# A nanobody against a molybdopterin synthase sulfur carrier

The starting design is a 125-residue nanobody set against the strands and loops of a bacterial molybdopterin synthase sulfur carrier subunit. All structures and effects described come from a predictive model and may not reflect real binding.

Target: MDKTVHLQYFAILREQRGADRETLTTQAATLRDLYDALAREHGFTLTAAQVRPAVNEAVADWDRAIEDGDRIVFLPPVAGG

Starting nanobody: QVQLQESGGGLVQAGGSLRLSCAASGRTLSTYNVGWFRQAPGKEREFVATIYGDEGKRYYTDSVKGRFTISRDNAKNTVYLQMNSLKPDDTAVYYCAAVEPKGGYGIGPDDFDYWGQGTQVTVSS

Backbone model:
């Protein structure tokens, strides 16, 4: 089932994607599936284990199902520390 | 050096409201990422909410989204957590934390450098 999602990218993910925001259609079932597909397509160097996803301003589990209209961000870690 | 002091905790009935304050001294927090964490007895410290220094984006743990609001008043060098519709499960010591942005947006305790001493929130049924 195709779903339209609205992504915003920060920090190194923004640089690697080459865009601040995008809207795309996806058949990915979960946030993890979406991230893995985007990482393969755009060369993200951070793994899902290093990143925390959020949907509609709420932090989510990687196994959360993607729903049509979701506003999705991937929060990269603070360096060091 | 940044020093953080939480205030505004207390005992409140379920369904009630509290506003926590995190006042900073030593440096201005206007560009810092600031977060609220909480720790209930016998549990690990968990993320509640964050407000980022650039752009002012805010994110919440799912269980508080729609009930809690994080905000910043740069003129007072203070970050707030407005807690509405409180539930007994919200009972915890609440901690304010801050970090200069280092190209990251992490929400774990290890992602923050400065911590307050905590303020107790107790929600009775």

Both chains are numbered sequentially, without an antibody numbering scheme. In the nanobody's framework, Phe47 rests on target Val59, Tyr60 forms backbone hydrogen bonds with target Glu57 and Val59, and Lys65 lies against target Glu57 and Ala58. In CDR2, Tyr52 touches target Leu75, Tyr59 covers target Ala54, Glu57, Val73 and Leu75, and Lys57 hydrogen-bonds to target Gln8, close to target Arg21.

In CDR3, Tyr105 lies on target Phe10, Ala11, Leu75 and Pro76, and both it and Gly106 form backbone hydrogen bonds with that proline. Ile107 meets target Arg52 and Val59, and Asp111 meets target Val78. Each step mutates the nanobody and is compared with the best design so far.

## 1. p.Lys57Ile and p.Tyr105Glu

Together, p.Lys57Ile and p.Tyr105Glu are predicted to destabilize the complex greatly, leaving no reliable pose. Isoleucine cannot repeat the lysine's hydrogen bond to target Gln8, and glutamate brings a charge to the nonpolar patch around target Phe10. Either could be responsible.

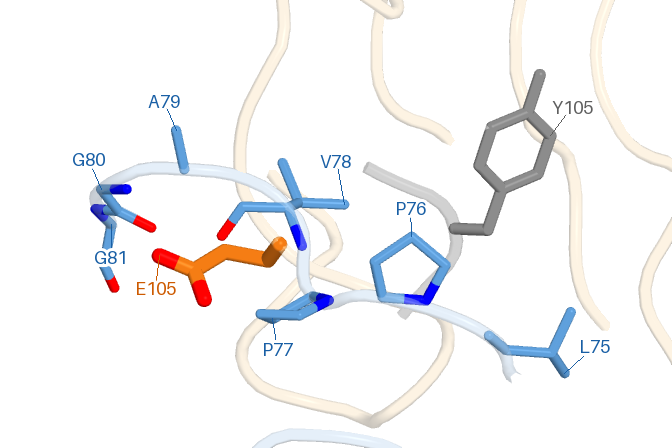
p.Tyr105Glu laid onto the earlier pose beside target Leu75 to Gly81, with the old side chain gray, the new one orange and target residues blue. In every panel, a dashed line is a polar contact in that particular model; the text follows the consensus of the predictions, so the two can differ.

## 2. p.Asp110Glu

With p.Asp110Glu, predicted affinity is essentially unchanged. Neither acid makes a lasting contact from this CDR3 position, so the extra methylene probably goes unnoticed. The starting design stays.

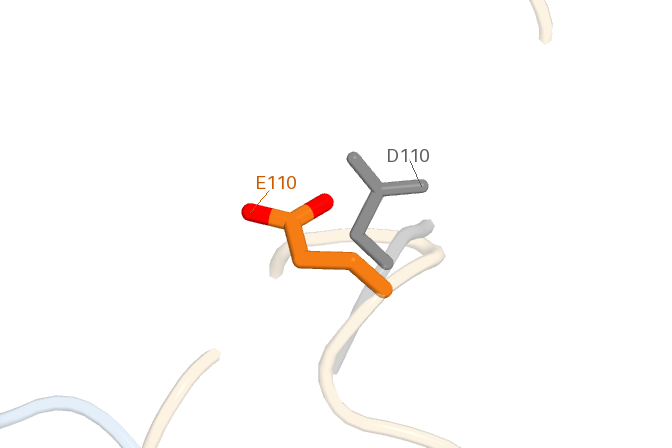
p.Asp110Glu, with no target residue near enough to draw.

## 3. p.Tyr105Phe and p.Asp110Ser

The predicted effect of p.Tyr105Phe with p.Asp110Ser is negative, and the pose becomes uncertain. The first removes a hydroxyl from the ring lying on target Phe10 and Pro76; the second removes a charge outside the interface. Location casts suspicion on the ring, but the pair cannot be separated.

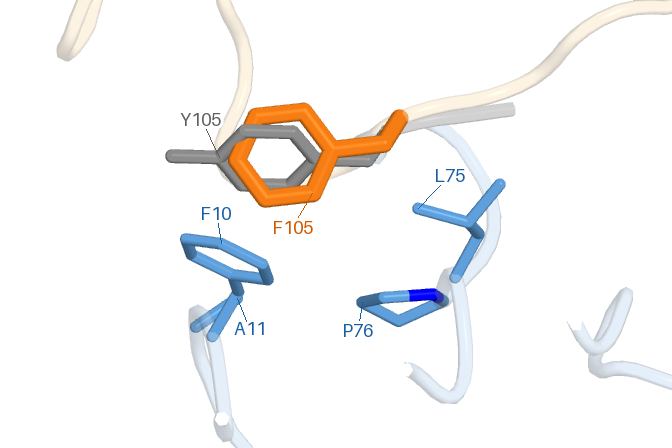
p.Tyr105Phe with target Phe10, Ala11, Leu75 and Pro76.

## 4. p.Tyr59Arg and p.Asp111Glu

Combining p.Tyr59Arg and p.Asp111Glu gives a much poorer predicted binder that cannot be placed reliably. Arginine may be ill suited to the nonpolar target Ala54, Val73 and Leu75, despite target Glu57 nearby. The longer acid could also disturb the contact with target Val78.

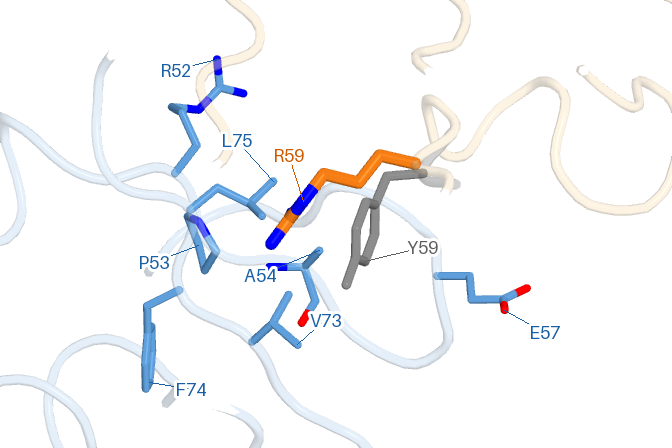
p.Tyr59Arg laid onto the earlier pose, near target Ala54, Glu57, Val73 and Leu75.

## 5. p.Tyr59Asn and p.Asp110Glu

Predicted affinity is far lower with p.Tyr59Asn and p.Asp110Glu, and no clear pose emerges. Since p.Asp110Glu was neutral alone, the asparagine is the likely cause: a small polar amide cannot cover the strand surface as the tyrosine ring does.

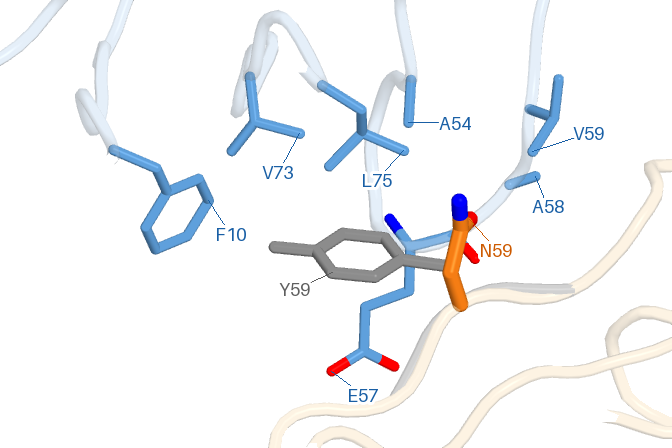
p.Tyr59Asn laid onto the earlier pose, near target Ala54, Glu57, Val73 and Leu75.

## 6. p.Asp54Glu and p.Gly103Arg

Together, p.Asp54Glu and p.Gly103Arg are expected to enhance affinity greatly. In CDR2, Asp54 had no lasting contact, whereas Glu54 reaches target Phe10 and forms a salt bridge with target Arg14. In CDR3, Gly103 only grazed target Ala11 and Pro77, whereas Arg103 lies along target Val78 and bonds backbone to backbone with target Ala79.

Elsewhere, nanobody Tyr52 gains target Phe10, Glu55 pairs with target Arg21, and Asp111 hydrogen-bonds to the target's Val78 backbone, while Tyr105 leaves target Leu75. Longer side chains seem to extend the interface at both ends, though their shares are unknown. Both mutations are carried forward.

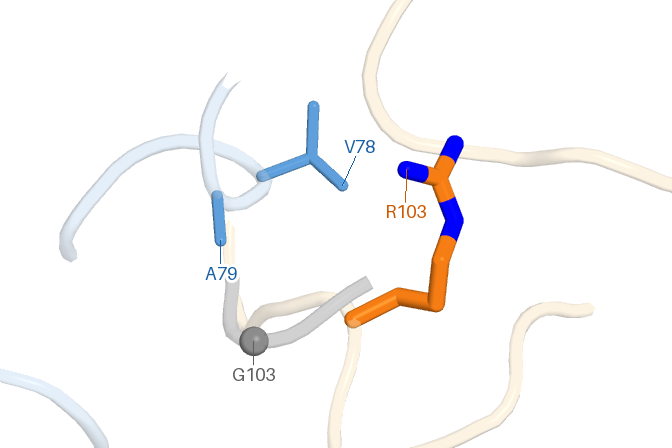
p.Gly103Arg beside target Val78 and Ala79.

## 7. p.Tyr59Phe and p.Gly106Ile

The pair p.Tyr59Phe and p.Gly106Ile is predicted to destabilize the complex severely, with no dependable pose. Phenylalanine keeps the ring that covers target Ala54, Glu57 and Val73 but lacks its hydroxyl. Isoleucine may crowd the loop where glycine bonds to the backbone of target Pro76. Neither effect is isolated.

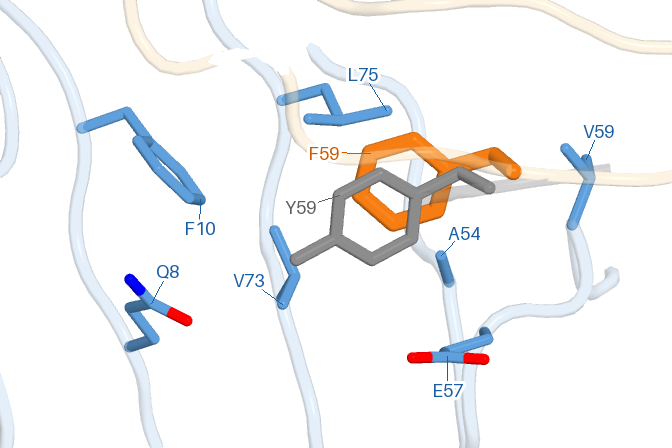
p.Tyr59Phe with target residues including Ala54, Glu57, Val73 and Leu75.

## 8. p.Arg58Lys

The predicted effect of p.Arg58Lys is strongly negative. Both side chains merely brush target Glu57, yet nanobody Tyr52 and Glu54 lose target Phe10, and Glu54's salt bridge to target Arg14 disappears. This suggests an indirect effect on the shape of CDR2.

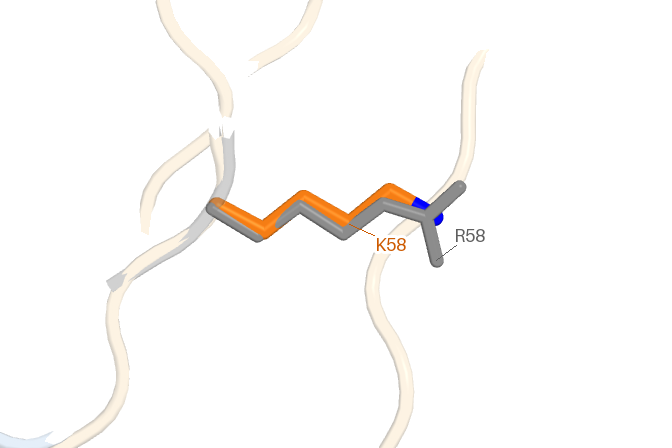
p.Arg58Lys, with no target residue within drawing distance.

## 9. p.Lys57Leu and p.Asp111Ile

With p.Lys57Leu and p.Asp111Ile, predicted affinity is much lower and the pose is unresolved. Leucine removes a positive charge near target Arg21 but offers target Gln8 no polar partner. The isoleucine side chain cannot hydrogen-bond to the target's Val78 backbone as aspartate can. Either change may matter.

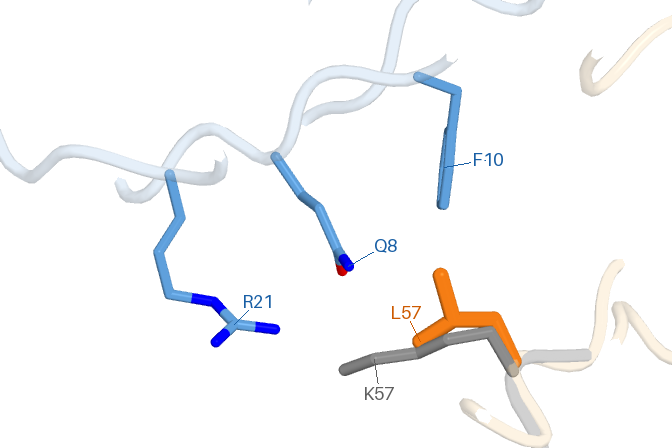
p.Lys57Leu laid onto the earlier pose, near target Gln8, Phe10 and Arg21.

## 10. p.Lys57Asn

The single mutation p.Lys57Asn yields a better predicted binder. The lysine sat near the like charge of target Arg21; the neutral asparagine avoids that repulsion and hydrogen-bonds to target Gln8, which plausibly explains the gain. Nanobody Glu55 leaves target Arg21 and takes over Glu54's contacts with target Phe10 and Arg14. This becomes the best design so far.

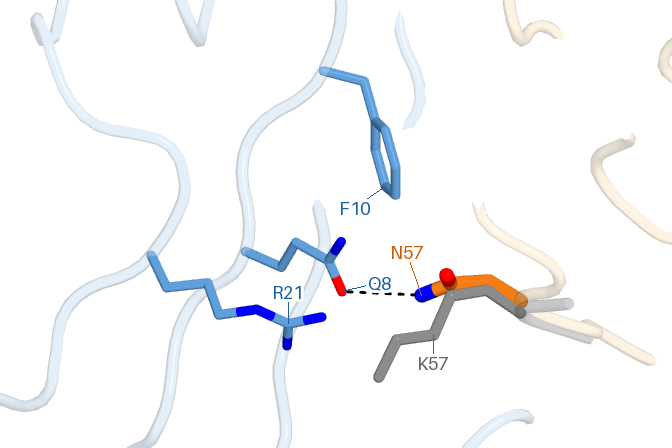
p.Lys57Asn with target Gln8, Phe10 and Arg21.

## 11. p.Glu55Asp and p.Arg103His

Introducing p.Glu55Asp and p.Arg103His is expected to reduce affinity sharply. The shorter acid trades target Phe10 and Arg14 for a hydrogen bond to target Gln8. Histidine gives up the arginine's hold on target Val78 and Ala79, only skimming Pro77 and Ala79. Nanobody Tyr105 regains a backbone bond to target Pro76, apparently too little to offset these losses.

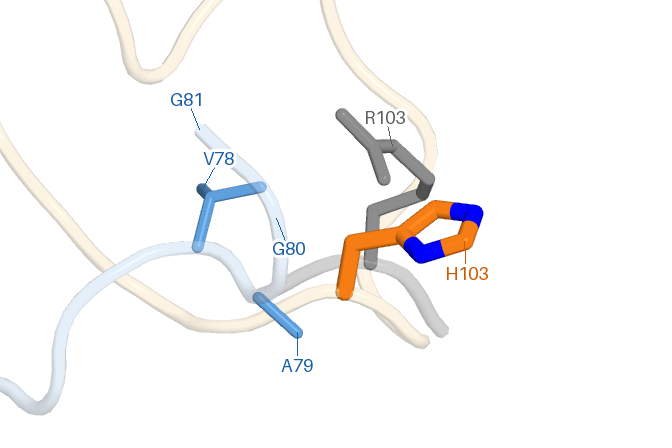
p.Arg103His beside target Val78, Ala79, Gly80 and Gly81.

## 12. p.Lys102Glu

The predicted effect of p.Lys102Glu is neutral. Neither residue engages the target steadily, which probably explains why CDR3 tolerates a charge reversal here. The mutation is not kept.

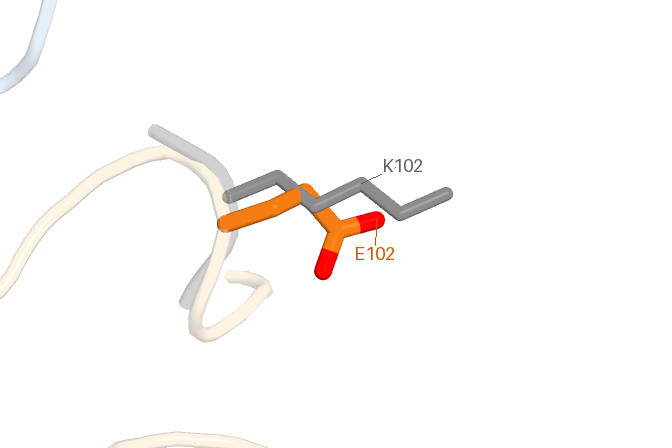
p.Lys102Glu, with no target residue close enough to show.

## 13. p.Tyr105Phe

On its own, p.Tyr105Phe makes a far poorer predicted binder. The ring keeps target Phe10 but loses Ala11 and Pro76, and nanobody Glu55 also slips off target Phe10. The hydroxyl may help seat the ring, although no specific hydrogen bond accounts for this.

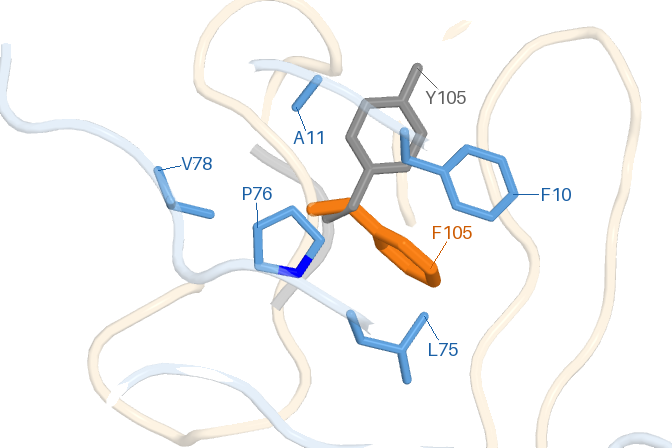
p.Tyr105Phe among target Phe10, Ala11, Leu75, Pro76 and Val78.

## 14. p.Tyr52Leu and p.Arg58Lys

Together, p.Tyr52Leu and p.Arg58Lys are predicted to stabilize the complex, and both are carried forward. Leucine keeps the tyrosine's contact with target Phe10 but gives up target Leu75, while Lys58, like the arginine, hardly reaches target Glu57. Nanobody Tyr105 recovers its backbone bond to target Pro76.

The smaller leucine may let the loops settle, but the contacts leave the gain largely unexplained. Because p.Arg58Lys was unfavorable in step 8, its effect may depend on its neighbors.

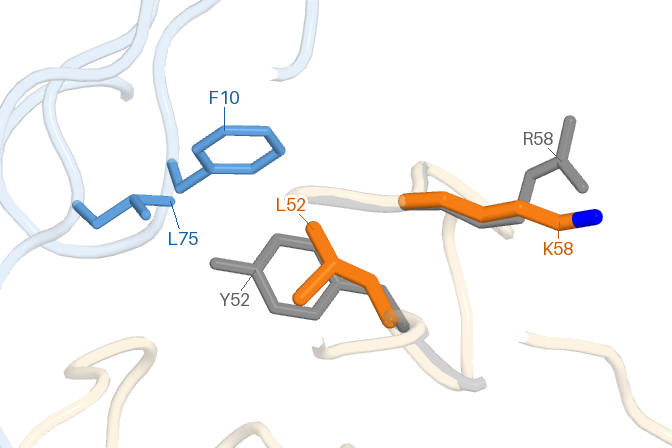
p.Tyr52Leu and p.Arg58Lys, with target Phe10 and Leu75.

## 15. p.Asn57Lys and p.Arg103Tyr

Predicted affinity is far lower with p.Asn57Lys and p.Arg103Tyr. Lysine loses the bond to target Gln8 and returns a positive charge near target Arg21. Tyrosine touches target Glu15 and Ala79 but gives up Val78 and the hydrogen bonds to Ala79. Nanobody Glu55 leaves target Phe10, and Tyr105 no longer rests on target Pro76. Renewed salt bridges, from Glu54 to target Arg14 and Glu55 to target Arg21, do not appear to compensate, nor does Glu54's return to target Phe10.

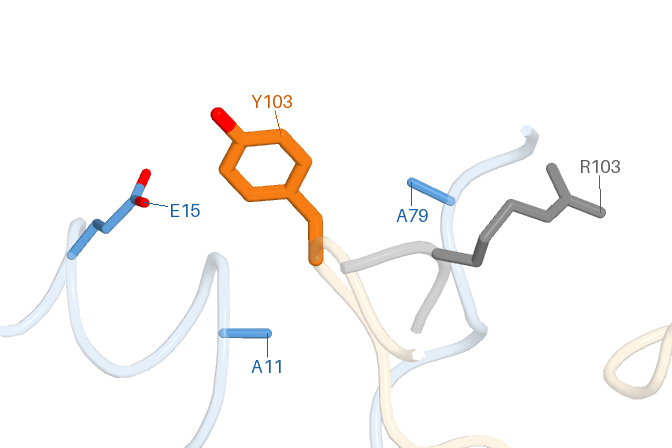
p.Arg103Tyr near target Ala11, Glu15 and Ala79, with the old binder laid onto the new pose.

## 16. p.Arg103Ile

The mutation p.Arg103Ile is expected to reduce affinity greatly. The backbone bond to target Ala79 survives, but the additional hydrogen bond to that residue and the contact with target Val78 go, while nanobody Tyr59 gains target Leu75. A branched hydrocarbon probably lacks the reach and polar tip this site favors.

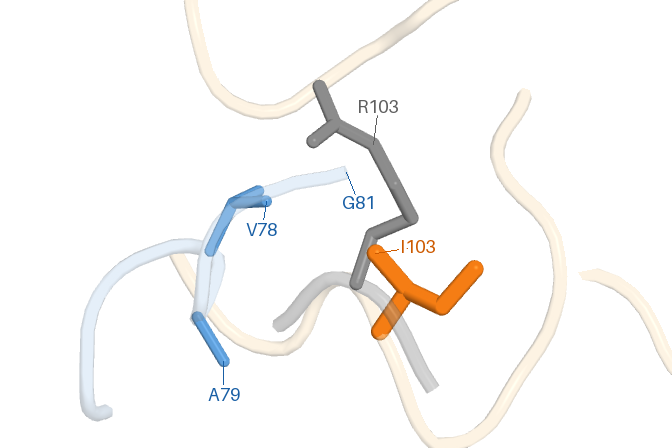
p.Arg103Ile beside target Val78, Ala79 and Gly81.

## 17. p.Arg103Tyr

Alone, p.Arg103Tyr has a negative predicted effect. Of the arginine's contacts with target Val78 and Ala79, only the backbone bond to Ala79 remains, perhaps because a rigid ring cannot follow the target's tail. The loss is smaller than in step 15, suggesting that Lys57 added to the cost there.

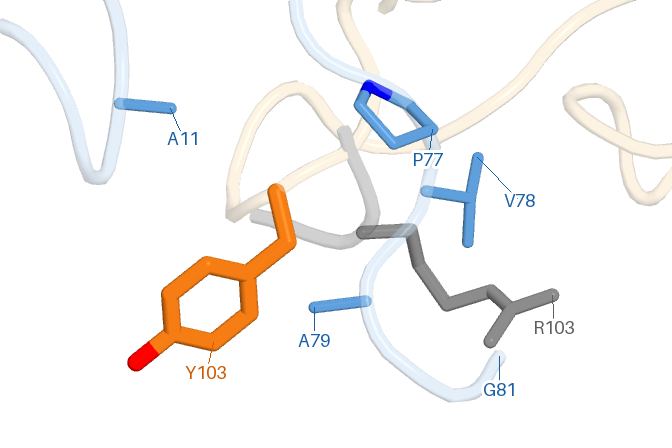
p.Arg103Tyr with target Ala11, Pro77, Val78, Ala79 and Gly81.

## 18. p.Leu52Phe and p.Arg103Gln

With p.Leu52Phe and p.Arg103Gln, predicted affinity is about the same. Phenylalanine adds target Leu75 to the leucine's contact with target Phe10, while glutamine retains only the backbone bond to target Ala79. The added packing may offset a loss, or a flexible polar residue may suffice at nanobody position 103. Neither is kept.

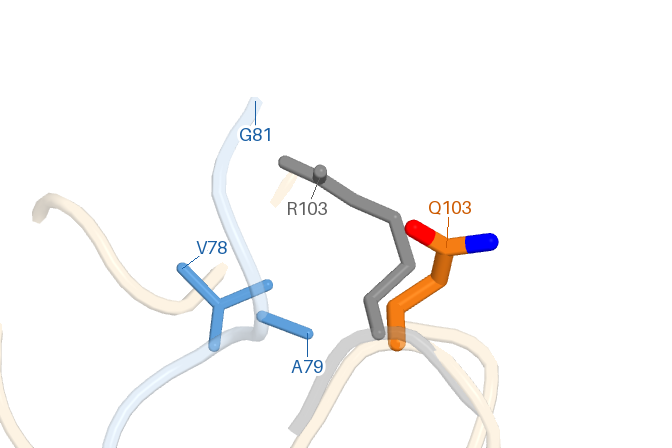
p.Arg103Gln beside target Val78, Ala79 and Gly81.

## 19. p.Glu55Gly and p.Phe112Tyr

Combining p.Glu55Gly and p.Phe112Tyr is predicted to destabilize the complex strongly. Glycine loses the glutamate's contact with target Phe10 and may loosen CDR2, although nanobody Glu54 pairs with target Arg14. Neither ring at CDR3 position 112 touches the target steadily, but an effect within the nanobody cannot be excluded.

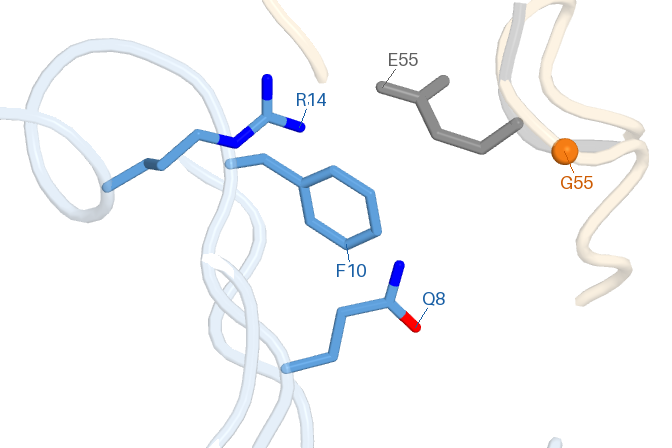
p.Glu55Gly near target Gln8, Phe10 and Arg14.

## The final design

The best design overall comes from step 14 and carries p.Tyr52Leu, p.Asp54Glu, p.Lys57Asn, p.Arg58Lys and p.Gly103Arg. Its predicted affinity is far higher than at the start, and its interface is modelled with confidence.

Final nanobody: QVQLQESGGGLVQAGGSLRLSCAASGRTLSTYNVGWFRQAPGKEREFVATILGEEGNKYYTDSVKGRFTISRDNAKNTVYLQMNSLKPDDTAVYYCAAVEPKRGYGIGPDDFDYWGQGTQVTVSS

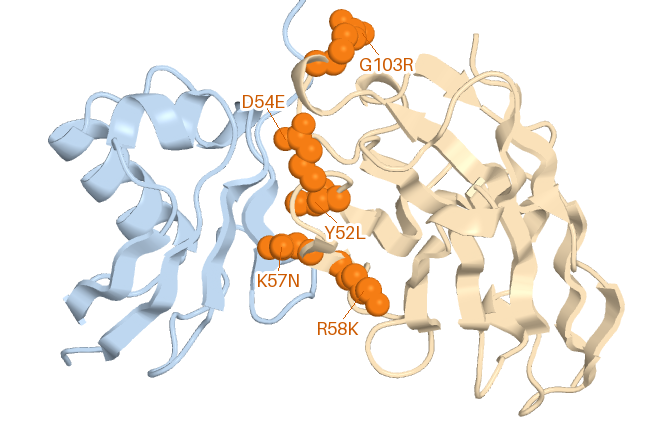
The final complex, with the target pale blue, the nanobody pale orange and side chains that differ from the start as orange spheres.

## What this target wants

The predictions favor covering target Phe10 with nanobody Tyr105, Glu55 and a hydrophobic residue at position 52, and covering the neighboring strands with Tyr59. Next to target Gln8 and Arg21, they favor a neutral hydrogen-bonding residue, Asn57. Along the target's tail, from Pro76 to Ala79, they favor a long, flexible, polar side chain at nanobody position 103, with arginine best supported, alongside Gly106 and Asp111. Nanobody Phe47, Tyr60, Lys65 and Ile107 hold the region around target Glu57 to Val59 in the final model, but their alternatives are untested.

On the nanobody, the predictions disfavor replacing Tyr105 even with phenylalanine, returning lysine to position 57, and putting isoleucine or a ring at 103. Changing Tyr59, Gly106 or Asp111, shortening Glu55, or making position 57 hydrophobic also fares poorly, though only paired mutations support this. Positions 102 and 110 tolerate glutamate, whereas position 58 shows that a residue with almost no target contact can still alter predicted affinity.